A binder at this site on a Nostocaceae histidine kinase faces a mixed surface: a helix bearing both positive and negative charges, and beside it a strand that runs into a loop. Any polar group it covers loses water and needs a new partner. The structures and binding effects described here were all predicted by computation, with no experimental measurements.

Target: MGSSHIDLILDKLTALGQEIRNKLSNIRDLTEKMAVTPILQKGLDIGIKTTLEELVNSGKLTLQVITEIQPLQEPQFNSIWIEHREEIYRFFREALNNVIQHAQPPHGTATQVFVSLEQQGDKCTLVIANDGAILASTYRPKKGGYGTKIMDTIANELLDGVWEISVLPNGEVRVTLSWHLPN

Starting nanobody: QVQLQESGGGLVQAGGSLRLSCAASGRTFSTDRMGWFRQAPGKEREFVATISWGLGSTYYTDSVKGRFTISRDNAKNTVYLQMNSLKPDDTAVYYCAASNIIPNEPLREAYVNYWGQGTQVTVSS

Structure prediction before any mutation:
């Protein structure tokens, strides 16, 4: 009767289960080797917003935080993008740390920090900006100064990566990183 | 820009429960906090509850702590307010609110970027 037929189905299901387990194990190994940062697993936008919230809640970031953070159309299962996303997040952390260490009281006079993430087609732009540079003229960040070498390195690793830092006439310090998403 | 639409209001007996919903549409990625305010007849609009988009951190005004629960479904861009143990003093128009500012405090009315039209909650004794 159906005993041998049932055994064949069970053998096929067992083989499929083993194949699925093997593929899951390979995916886990790849993500571990690529140093995937857990805060980024649901997207760069979520990682940035979560980081800002944590810093505000802990008291490390005392400025008013204003955001315009767009979710990106991130390529799925793309090892190049996983690496680029980690570097973009590192850029964000470095720029934000510069705000905390130099722009916010007591070391500076900033009251606000603005963070934006925008996508137009394949081009993405991250902005970190703070106010208050006019009275803190002794601190004027520029390319080639302390803490900008890593930003050059990060931008050079991205697809068409470009970064810029400037002080605008209204006293705004603006740090910008742009890149293209890999296909 | 962002449009907020409340639903779920109505008439309920004291001790009862209601669940308010607020659906956000449009450019919803501009909101980092959503929450609820209420305005009773003859009174100023007051903060009720807020929830953040990232960590899901919540804050409640003292008069509703333990009775109201704010929650969200980010996939639906919807925020909920579960109101239990309702009292006549909870009678008000409830407004959904959204903001793109991340303070470490309850959401202040001055920081609200978008308001809903409001939904009436009436608690009878």
């Amino acid at each position: 009767m159906g005993s041998s037929h049932i055994d064949l189905i069970l053998d096929k299901l067992t083989a499929l289960g083993q194949e699925i387990r093997n593929k899951l194990s390979n995916i886990r190994d790849l993500t571990e080797k690529m140093a995937v940062t857990p805060i980024l697993q649901k997207g760069l936008d979520i990682g940035i917003k979560t980081t800002l919230e944590e810093l505000v809640n802990s008291g490390k970031l005392t400025l008013q935080v204003i955001t315009e953070i767009q979710p990106l159309q991130e390529p799925q299962f793309n090892s190049i993008w996983i690496e680029h996303r980690e570097e973009i997040y590192r850029f964000f952390r470095e720029a934000l740390n510069n705000v905390i260490q130099h722009a916010q009281p007591p070391h500076g006079t900033a009251t606000q920090v603005f963070v934006s993430l925008e996508q137009q087609g394949d081009k993405c732009t991250l902005v970190i900006a703070n106010d208050g540079a006019i009275l803190a003229s002794t601190y004027r960040p520029k390319k080639g100064g302390y803490g900008t070498k890593i930003m050059d390195t990060i931008a050079n690793e991205l697809l068409d990566g470009v970064w810029e830092i400037s002080v605008l006439p209204n006293g705004e310090v603006r740090v910008t990183l742009s890149w293209h998403l890999p296909n | 820009q962002v449009q907020l639409q409340e639903s779920g209001g109505g008439l309920v007996q004291a001790g009862g429960s209601l669940r308010l919903s607020c659906a956000a549409s449009g450019r919803t990625f501009s909101t980092d906090r959503m929450g609820w305010f209420r305005q009773a007849p003859g009174k100023e609009r007051e903060f009720v509850a807020t929830i953040s988009w990232g960590l899901g951190s919540t804050y409640y005004t003292d008069s509703v702590k333990g009775r109201f629960t704010i929650s969200r479904d980010n996939a639906k861009n919807t925020v909920y307010l579960q109101m239990n143990s309702l009292k006549p003093d909870d009678t008000a128009v409830y407004y959904c609110a959204a903001s793109n500012i991340i303070p470490n405090e309850p959401l202040r009315e001055a920081y609200v970027n978008y308001w809903g039209q409001g939904t009436q909650v009436t608690v009878s004794s």

Numbering is sequential along each chain, not by an antibody scheme. Every swap was in the binder, and each mutant was built on and compared with the incumbent, the best design so far. The first incumbent had no reliable pose on the target.

## Mutant 1

Phe29Ser shrank a CDR1 side chain and Gly56Ile enlarged one in CDR2, neither with known contacts. Predicted recognition of the target was poorer than the incumbent's. No dependable pose emerged to explain why.

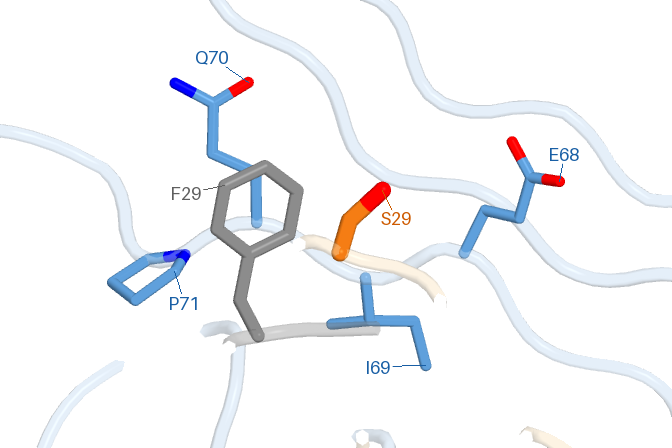
Phe29Ser near target Glu68 to Pro71, with the old side chain gray, the new one orange and target residues blue. Here and below, any dashes link polar atoms that lie close in one sampled model; the discussion ignores those that don't recur across predictions.

## Mutant 2

Phe29Trp, Gly56Trp and CDR3's Asn100Tyr put large aromatics at positions without established contacts. Together they weakened predicted binding. The pose remained uncertain, leaving the cause unclear.

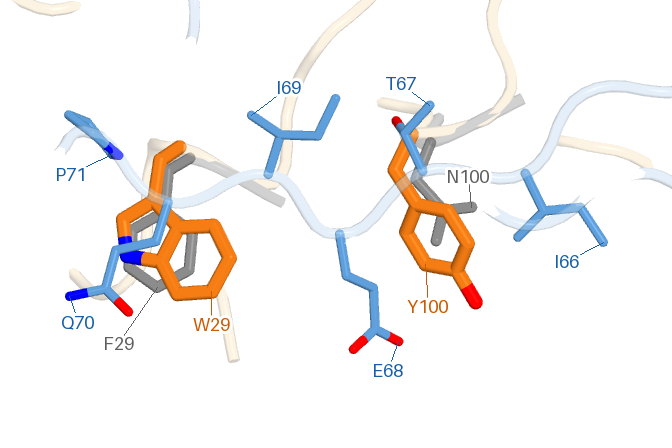
Phe29Trp and Asn100Tyr beside target Ile66 to Pro71.

## Mutant 3

Gly54Ser gave a small side chain to a CDR2 position with no known partner. This single swap greatly strengthened the predicted interaction and was kept. A well-defined pose appeared, with Ser54 against target Thr50. Replacing flexible glycine may also have steadied the loop.

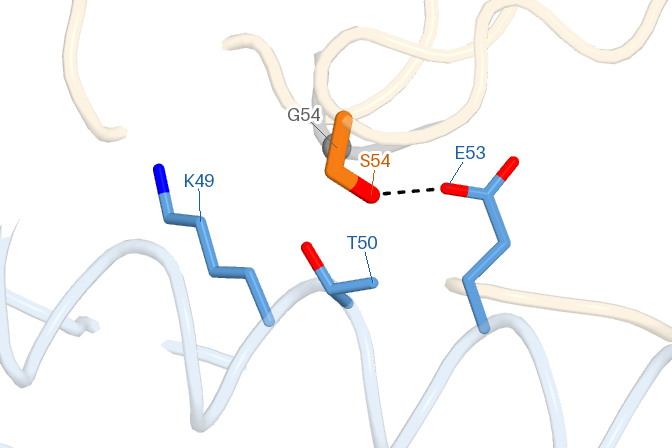
Gly54Ser with target Lys49, Thr50 and Glu53.

## Mutant 4

Asp32Leu, Ser54Asp and Asn104Asp came together. Asp32 had formed a salt bridge with target Lys49 and a hydrogen bond with target Thr67, while Ser54 and Asn104 touched target Thr50 and Val56, respectively. Predicted recognition was far poorer, and the pose became unreliable. Leucine cannot replace aspartate's polar bonds, and the new acids may have been repelled by the helix's glutamates.

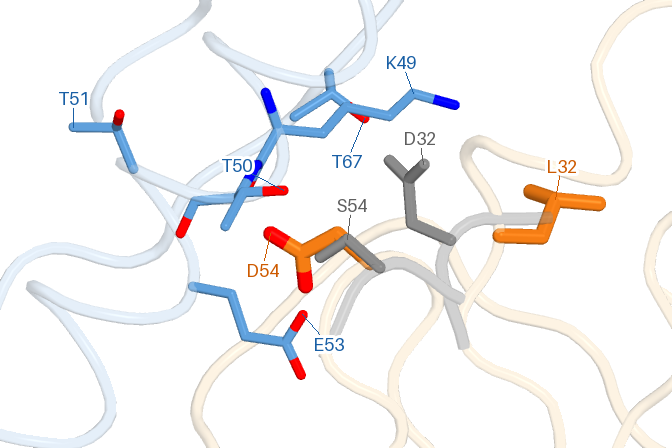
Ser54Asp and Asp32Leu laid onto the earlier design's pose, near target Lys49, Thr50, Glu53 and Thr67.

## Mutant 5

Ile101Tyr and Ile102Tyr enlarged two CDR3 residues. Ile101 had rested on target Gln64, and Ile102 on target Glu53, Val65 and Thr67, with a backbone-to-backbone hydrogen bond to that valine. The pair sharply weakened predicted binding. No clear pose survived, perhaps because the rings crowded the loop away from the strand.

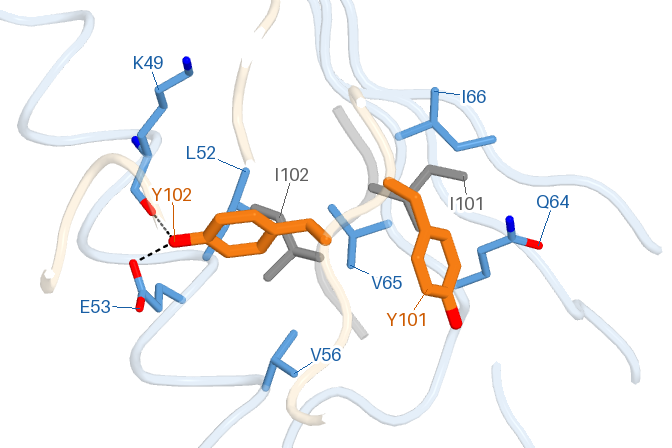
Ile102Tyr and Ile101Tyr near target Leu52, Glu53, Gln64 and Val65.

## Mutant 6

Ser52Gly, Gly56Glu and Tyr59His altered CDR2, where only Ser52 of the three had a steady contact, a hydrogen bond to target Glu53. The modelled interaction became much weaker and the pose uncertain. Removing that glutamate's partner while adding an acid nearby was a plausible cause.

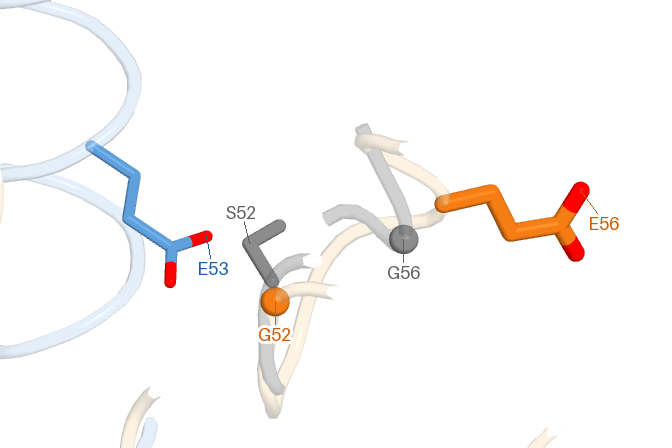
Ser52Gly and Gly56Glu with target Glu53.

## Mutant 7

Asp32Tyr, Leu55Tyr and Tyr111Asn spanned all three loops. Asp32 had bonded to target Lys49 and Thr67, Leu55 had lain against target Glu53 and Glu54, and Tyr111 had hydrogen-bonded to target Gln64. Predicted recognition fell far below the incumbent's, with no trustworthy pose. Losing the salt bridge may have mattered, though any of the swaps could have contributed.

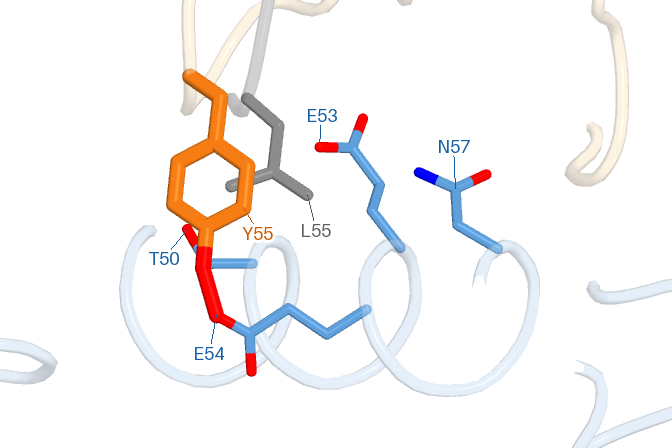
Leu55Tyr near target Thr50, Glu53, Glu54 and Asn57.

## Mutant 8

Thr31Ile, Pro103Leu and Tyr111Trp added hydrophobic bulk. Thr31 had lacked a steady partner, Pro103 had grazed target Val56, and Tyr111 had bonded to target Gln64. The set strengthened predicted binding and was carried forward. Ile31 made a backbone hydrogen bond to target Lys49, and Leu103 lay against target Gln64, which Trp111 only brushed. These gains may have outweighed the packing lost by binder Trp53 and Ile102.

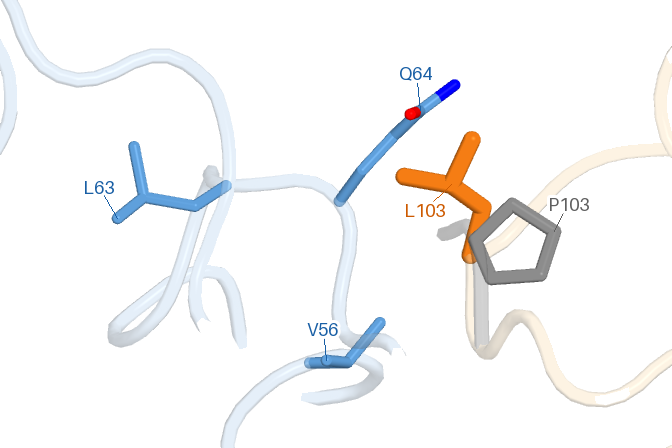
Pro103Leu with target Val56, Leu63 and Gln64.

## Mutant 9

Arg27Asp, Phe29Lys and Ser54Tyr were combined. Arg27 had formed a salt bridge with target Glu68, Phe29 had covered target Gln70 and Pro71, and Ser54 had lightly touched the helix. The predicted interaction weakened drastically, and no convincing pose remained. Charge reversal opposite the glutamate was a likely contributor, as were the lost phenyl ring and the bulk at 54.

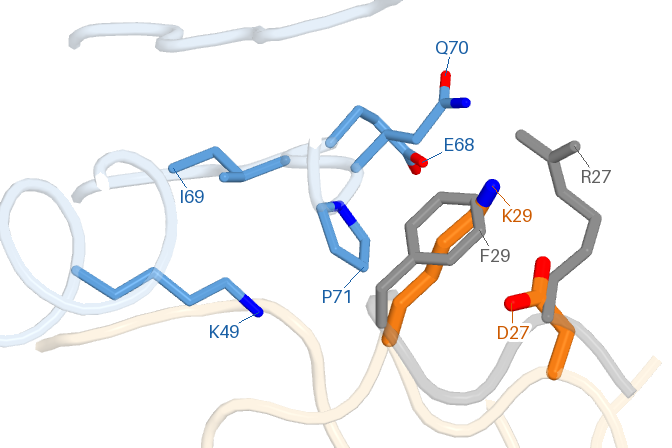
Phe29Lys and Arg27Asp near target Glu68, Gln70 and Pro71.

## Mutant 10

Arg33Met, Ser54Val and Trp111Gln replaced residues with little contact: Arg33 had no steady partner, Ser54 skimmed the helix, and Trp111 grazed target Gln64. Predicted recognition improved, making this the incumbent. Val54 nestled against target Lys49, Thr50 and Glu53, bonding to the last through its backbone, and Ile102 gained packing on target Leu52 and Thr67. Valine plausibly filled the space better, although it was never tested alone.

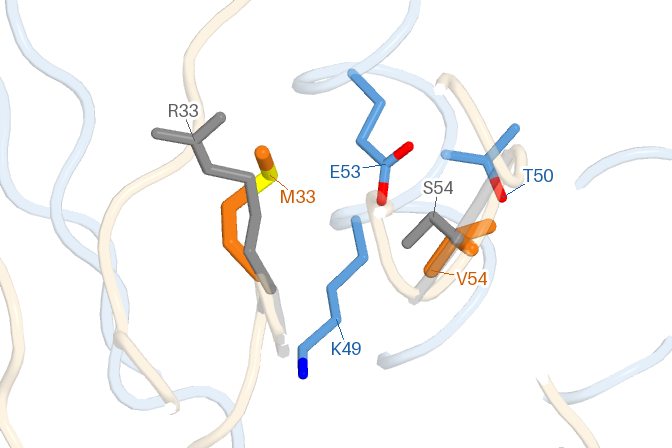
Ser54Val and Arg33Met with target Lys49, Thr50 and Glu53.

## Mutant 11

Gln111Trp restored tryptophan where glutamine had only brushed target Gln64. It left predicted binding about the same, so Gln111 stayed. The ring made equally faint contact, suggesting that the previous gain came from position 33, 54 or both.

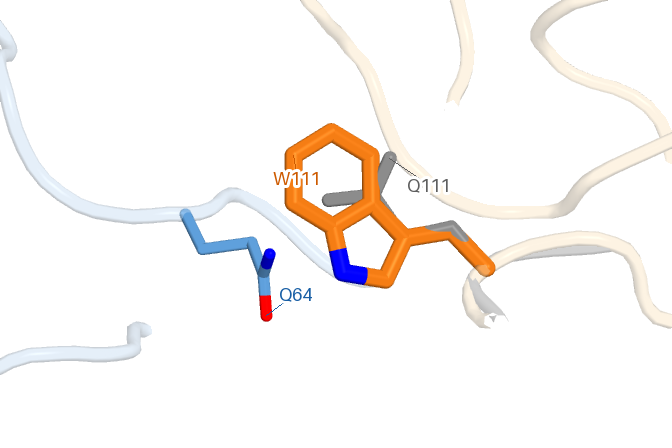
Gln111Trp beside target Gln64.

## Mutant 12

Asp32Leu, Ser57Asn and Asn104Thr changed three hydrogen-bonding residues. Asp32 had engaged target Lys49 and Thr67, Ser57 target Asn57, and Asn104 the backbone of target Val56. The predicted interaction was much weaker. The replacements still touched those partners but made none of the polar bonds, and Asn100 lost its backbone bond to target Thr67. Packing alone apparently could not compensate.

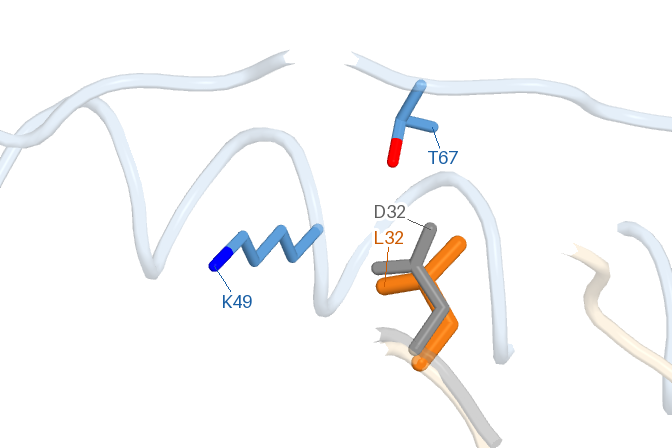
Asp32Leu with target Lys49 and Thr67.

## Mutant 13

Phe29Ser, Ser30Arg and Ser52Thr came next. Phe29 had lain over target Gln70 and Pro71, while the serines had hydrogen-bonded to target Glu68 and Glu53, respectively. Predicted recognition was poorer. Thr52 kept its bond, but Ser29 no longer reached target Gln70. Arg30 formed a salt bridge with target Glu68 as Arg27 lost its own, so the extra arginine probably just traded one bridge for another.

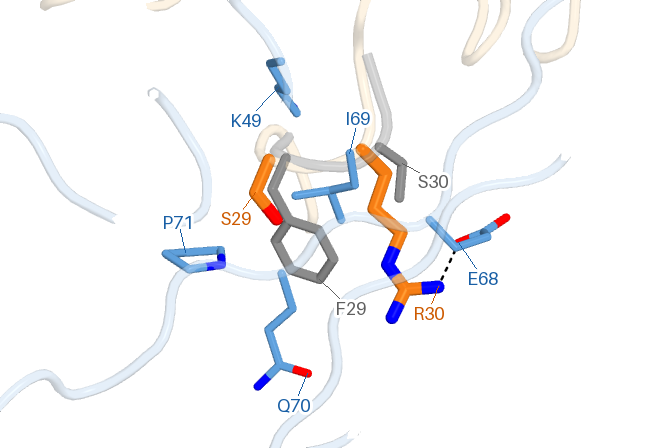
Phe29Ser and Ser30Arg near target Glu68, Gln70 and Pro71.

## Mutant 14

Met33Thr and Trp53Leu shrank two side chains. Met33 had no steady contact, and binder Trp53 only skimmed target Glu53. The pair strengthened predicted binding and was kept. Neither new residue held a steady contact, and Ser30 and Val54 each lost a hydrogen bond, so the contacts did not explain the gain.

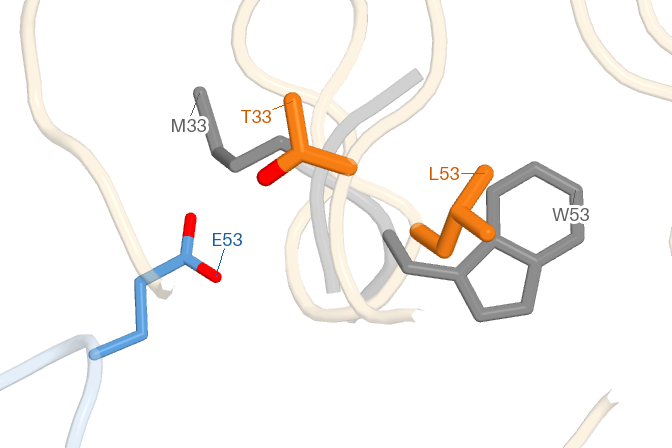
Trp53Leu and Met33Thr with target Glu53.

## Mutant 15

Phe29Met, Asp32Leu and Asn100Tyr altered the ring on target Gln70 and Pro71, the acid paired with target Lys49, and a residue backbone-bonded to target Thr67. The modelled interaction weakened severely and lost its defined pose. Every mutant lacking Asp32 had fared far worse, which implicated its polar bonds, though it was never swapped alone.

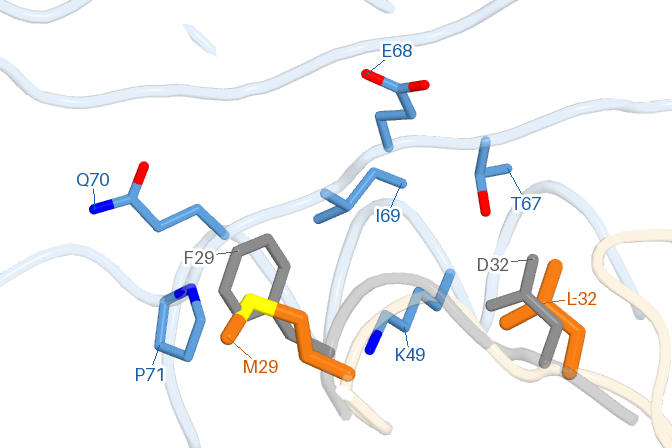
Phe29Met and Asp32Leu near target Lys49, Thr67, Gln70 and Pro71.

## Mutant 16

Ser30Lys and Asn100Thr replaced a serine that grazed target Thr67 and Glu68 and an asparagine backbone-bonded to that threonine. Predicted recognition was poorer than the incumbent's. Thr100 kept the bond, and Lys30 leaned on target Glu68 without forming a salt bridge. Asn104 lost its bond to target Val56, perhaps through a shift in CDR3.

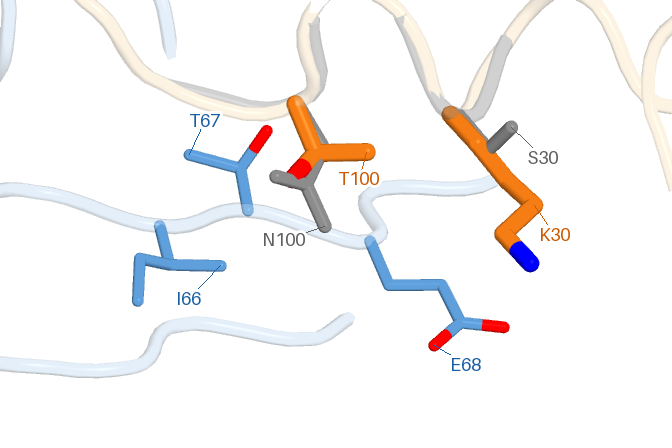
Asn100Thr and Ser30Lys beside target Ile66, Thr67 and Glu68.

## Mutant 17

Leu55Gly removed a side chain that had rested on target Glu53. On its own, it weakened predicted binding. Gly55 made a backbone hydrogen bond to that glutamate and Val54 reached target Ile46, but these evidently did not make up for lost packing or a looser loop.

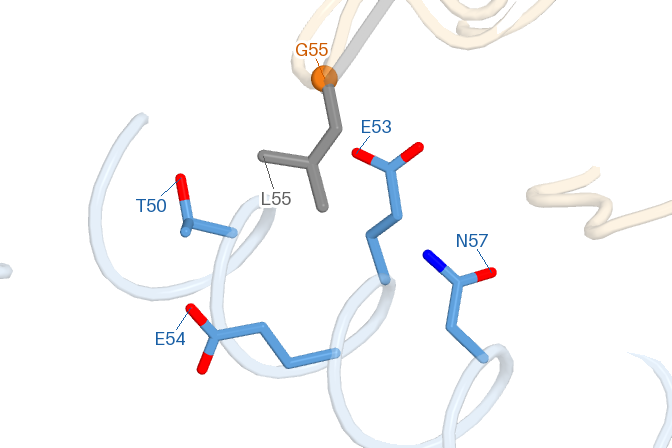
Leu55Gly near target Thr50, Glu53, Glu54 and Asn57.

## Mutant 18

Phe29Met and Leu103Glu replaced the ring over target Gln70 and Pro71 and a leucine in light contact with target Glu53 and Val56. The predicted interaction was far weaker. Glu103 hydrogen-bonded to target Gln64, but Met29 missed target Gln70, Ile102 left target Leu52, and Asn104 lost its bond to target Val56. An acid near target Glu53 may have displaced CDR3, adding to the cost of the missing ring.

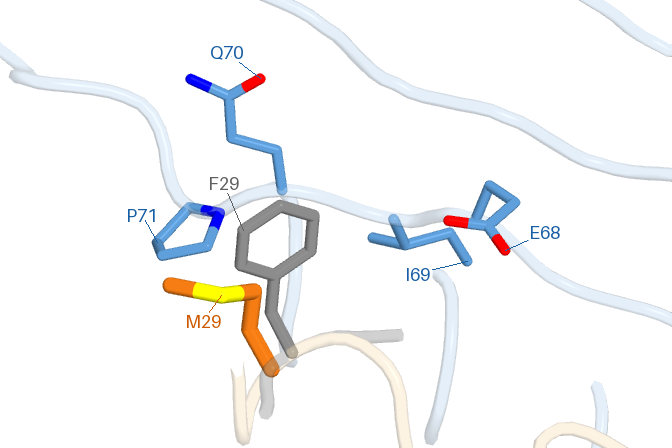
Phe29Met beside target Glu68 to Pro71.

## What this target wants

Mutant 14 was the best design, with a confidently modelled interface and far better predicted binding than the start. It carried Thr31Ile, Arg33Thr, Trp53Leu, Gly54Val, Pro103Leu and Tyr111Gln.

Final nanobody: QVQLQESGGGLVQAGGSLRLSCAASGRTFSIDTMGWFRQAPGKEREFVATISLVLGSTYYTDSVKGRFTISRDNAKNTVYLQMNSLKPDDTAVYYCAASNIILNEPLREAQVNYWGQGTQVTVSS

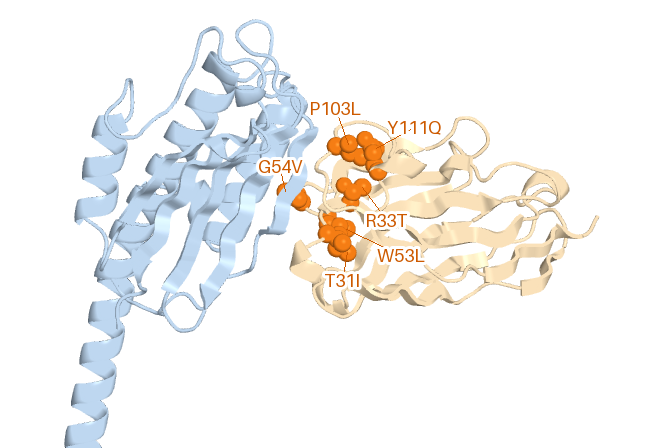
The whole final complex, with the target pale blue, the binder pale orange and side chains that differ from the start as orange spheres.

In CDR1, the predictions favor complementary charges, with Arg27 facing target Glu68 and Asp32 pairing with target Lys49 and Thr67, plus a phenyl ring at 29 over target Gln70 and Pro71. In CDR2, they favor a small hydroxyl at 52 for target Glu53, a compact uncharged side chain at 54, and leucine at 55 against the helix. In CDR3, they favor Asn100 and Ile102 backbone-bonded to the target's strand, aliphatic side chains at 101 to 103, and Asn104 bonding to the backbone of target Val56. Position 111 accepted glutamine and tryptophan about equally.

The predictions argue against trading polar bonds for hydrophobic contact, adding acids near the helix's glutamates, placing tyrosines in the close-packed positions, or putting long basic side chains at 30. Most of these warnings rest on combined swaps and are less certain than the isolated effects of glycine, which was disfavored at both 54 and 55.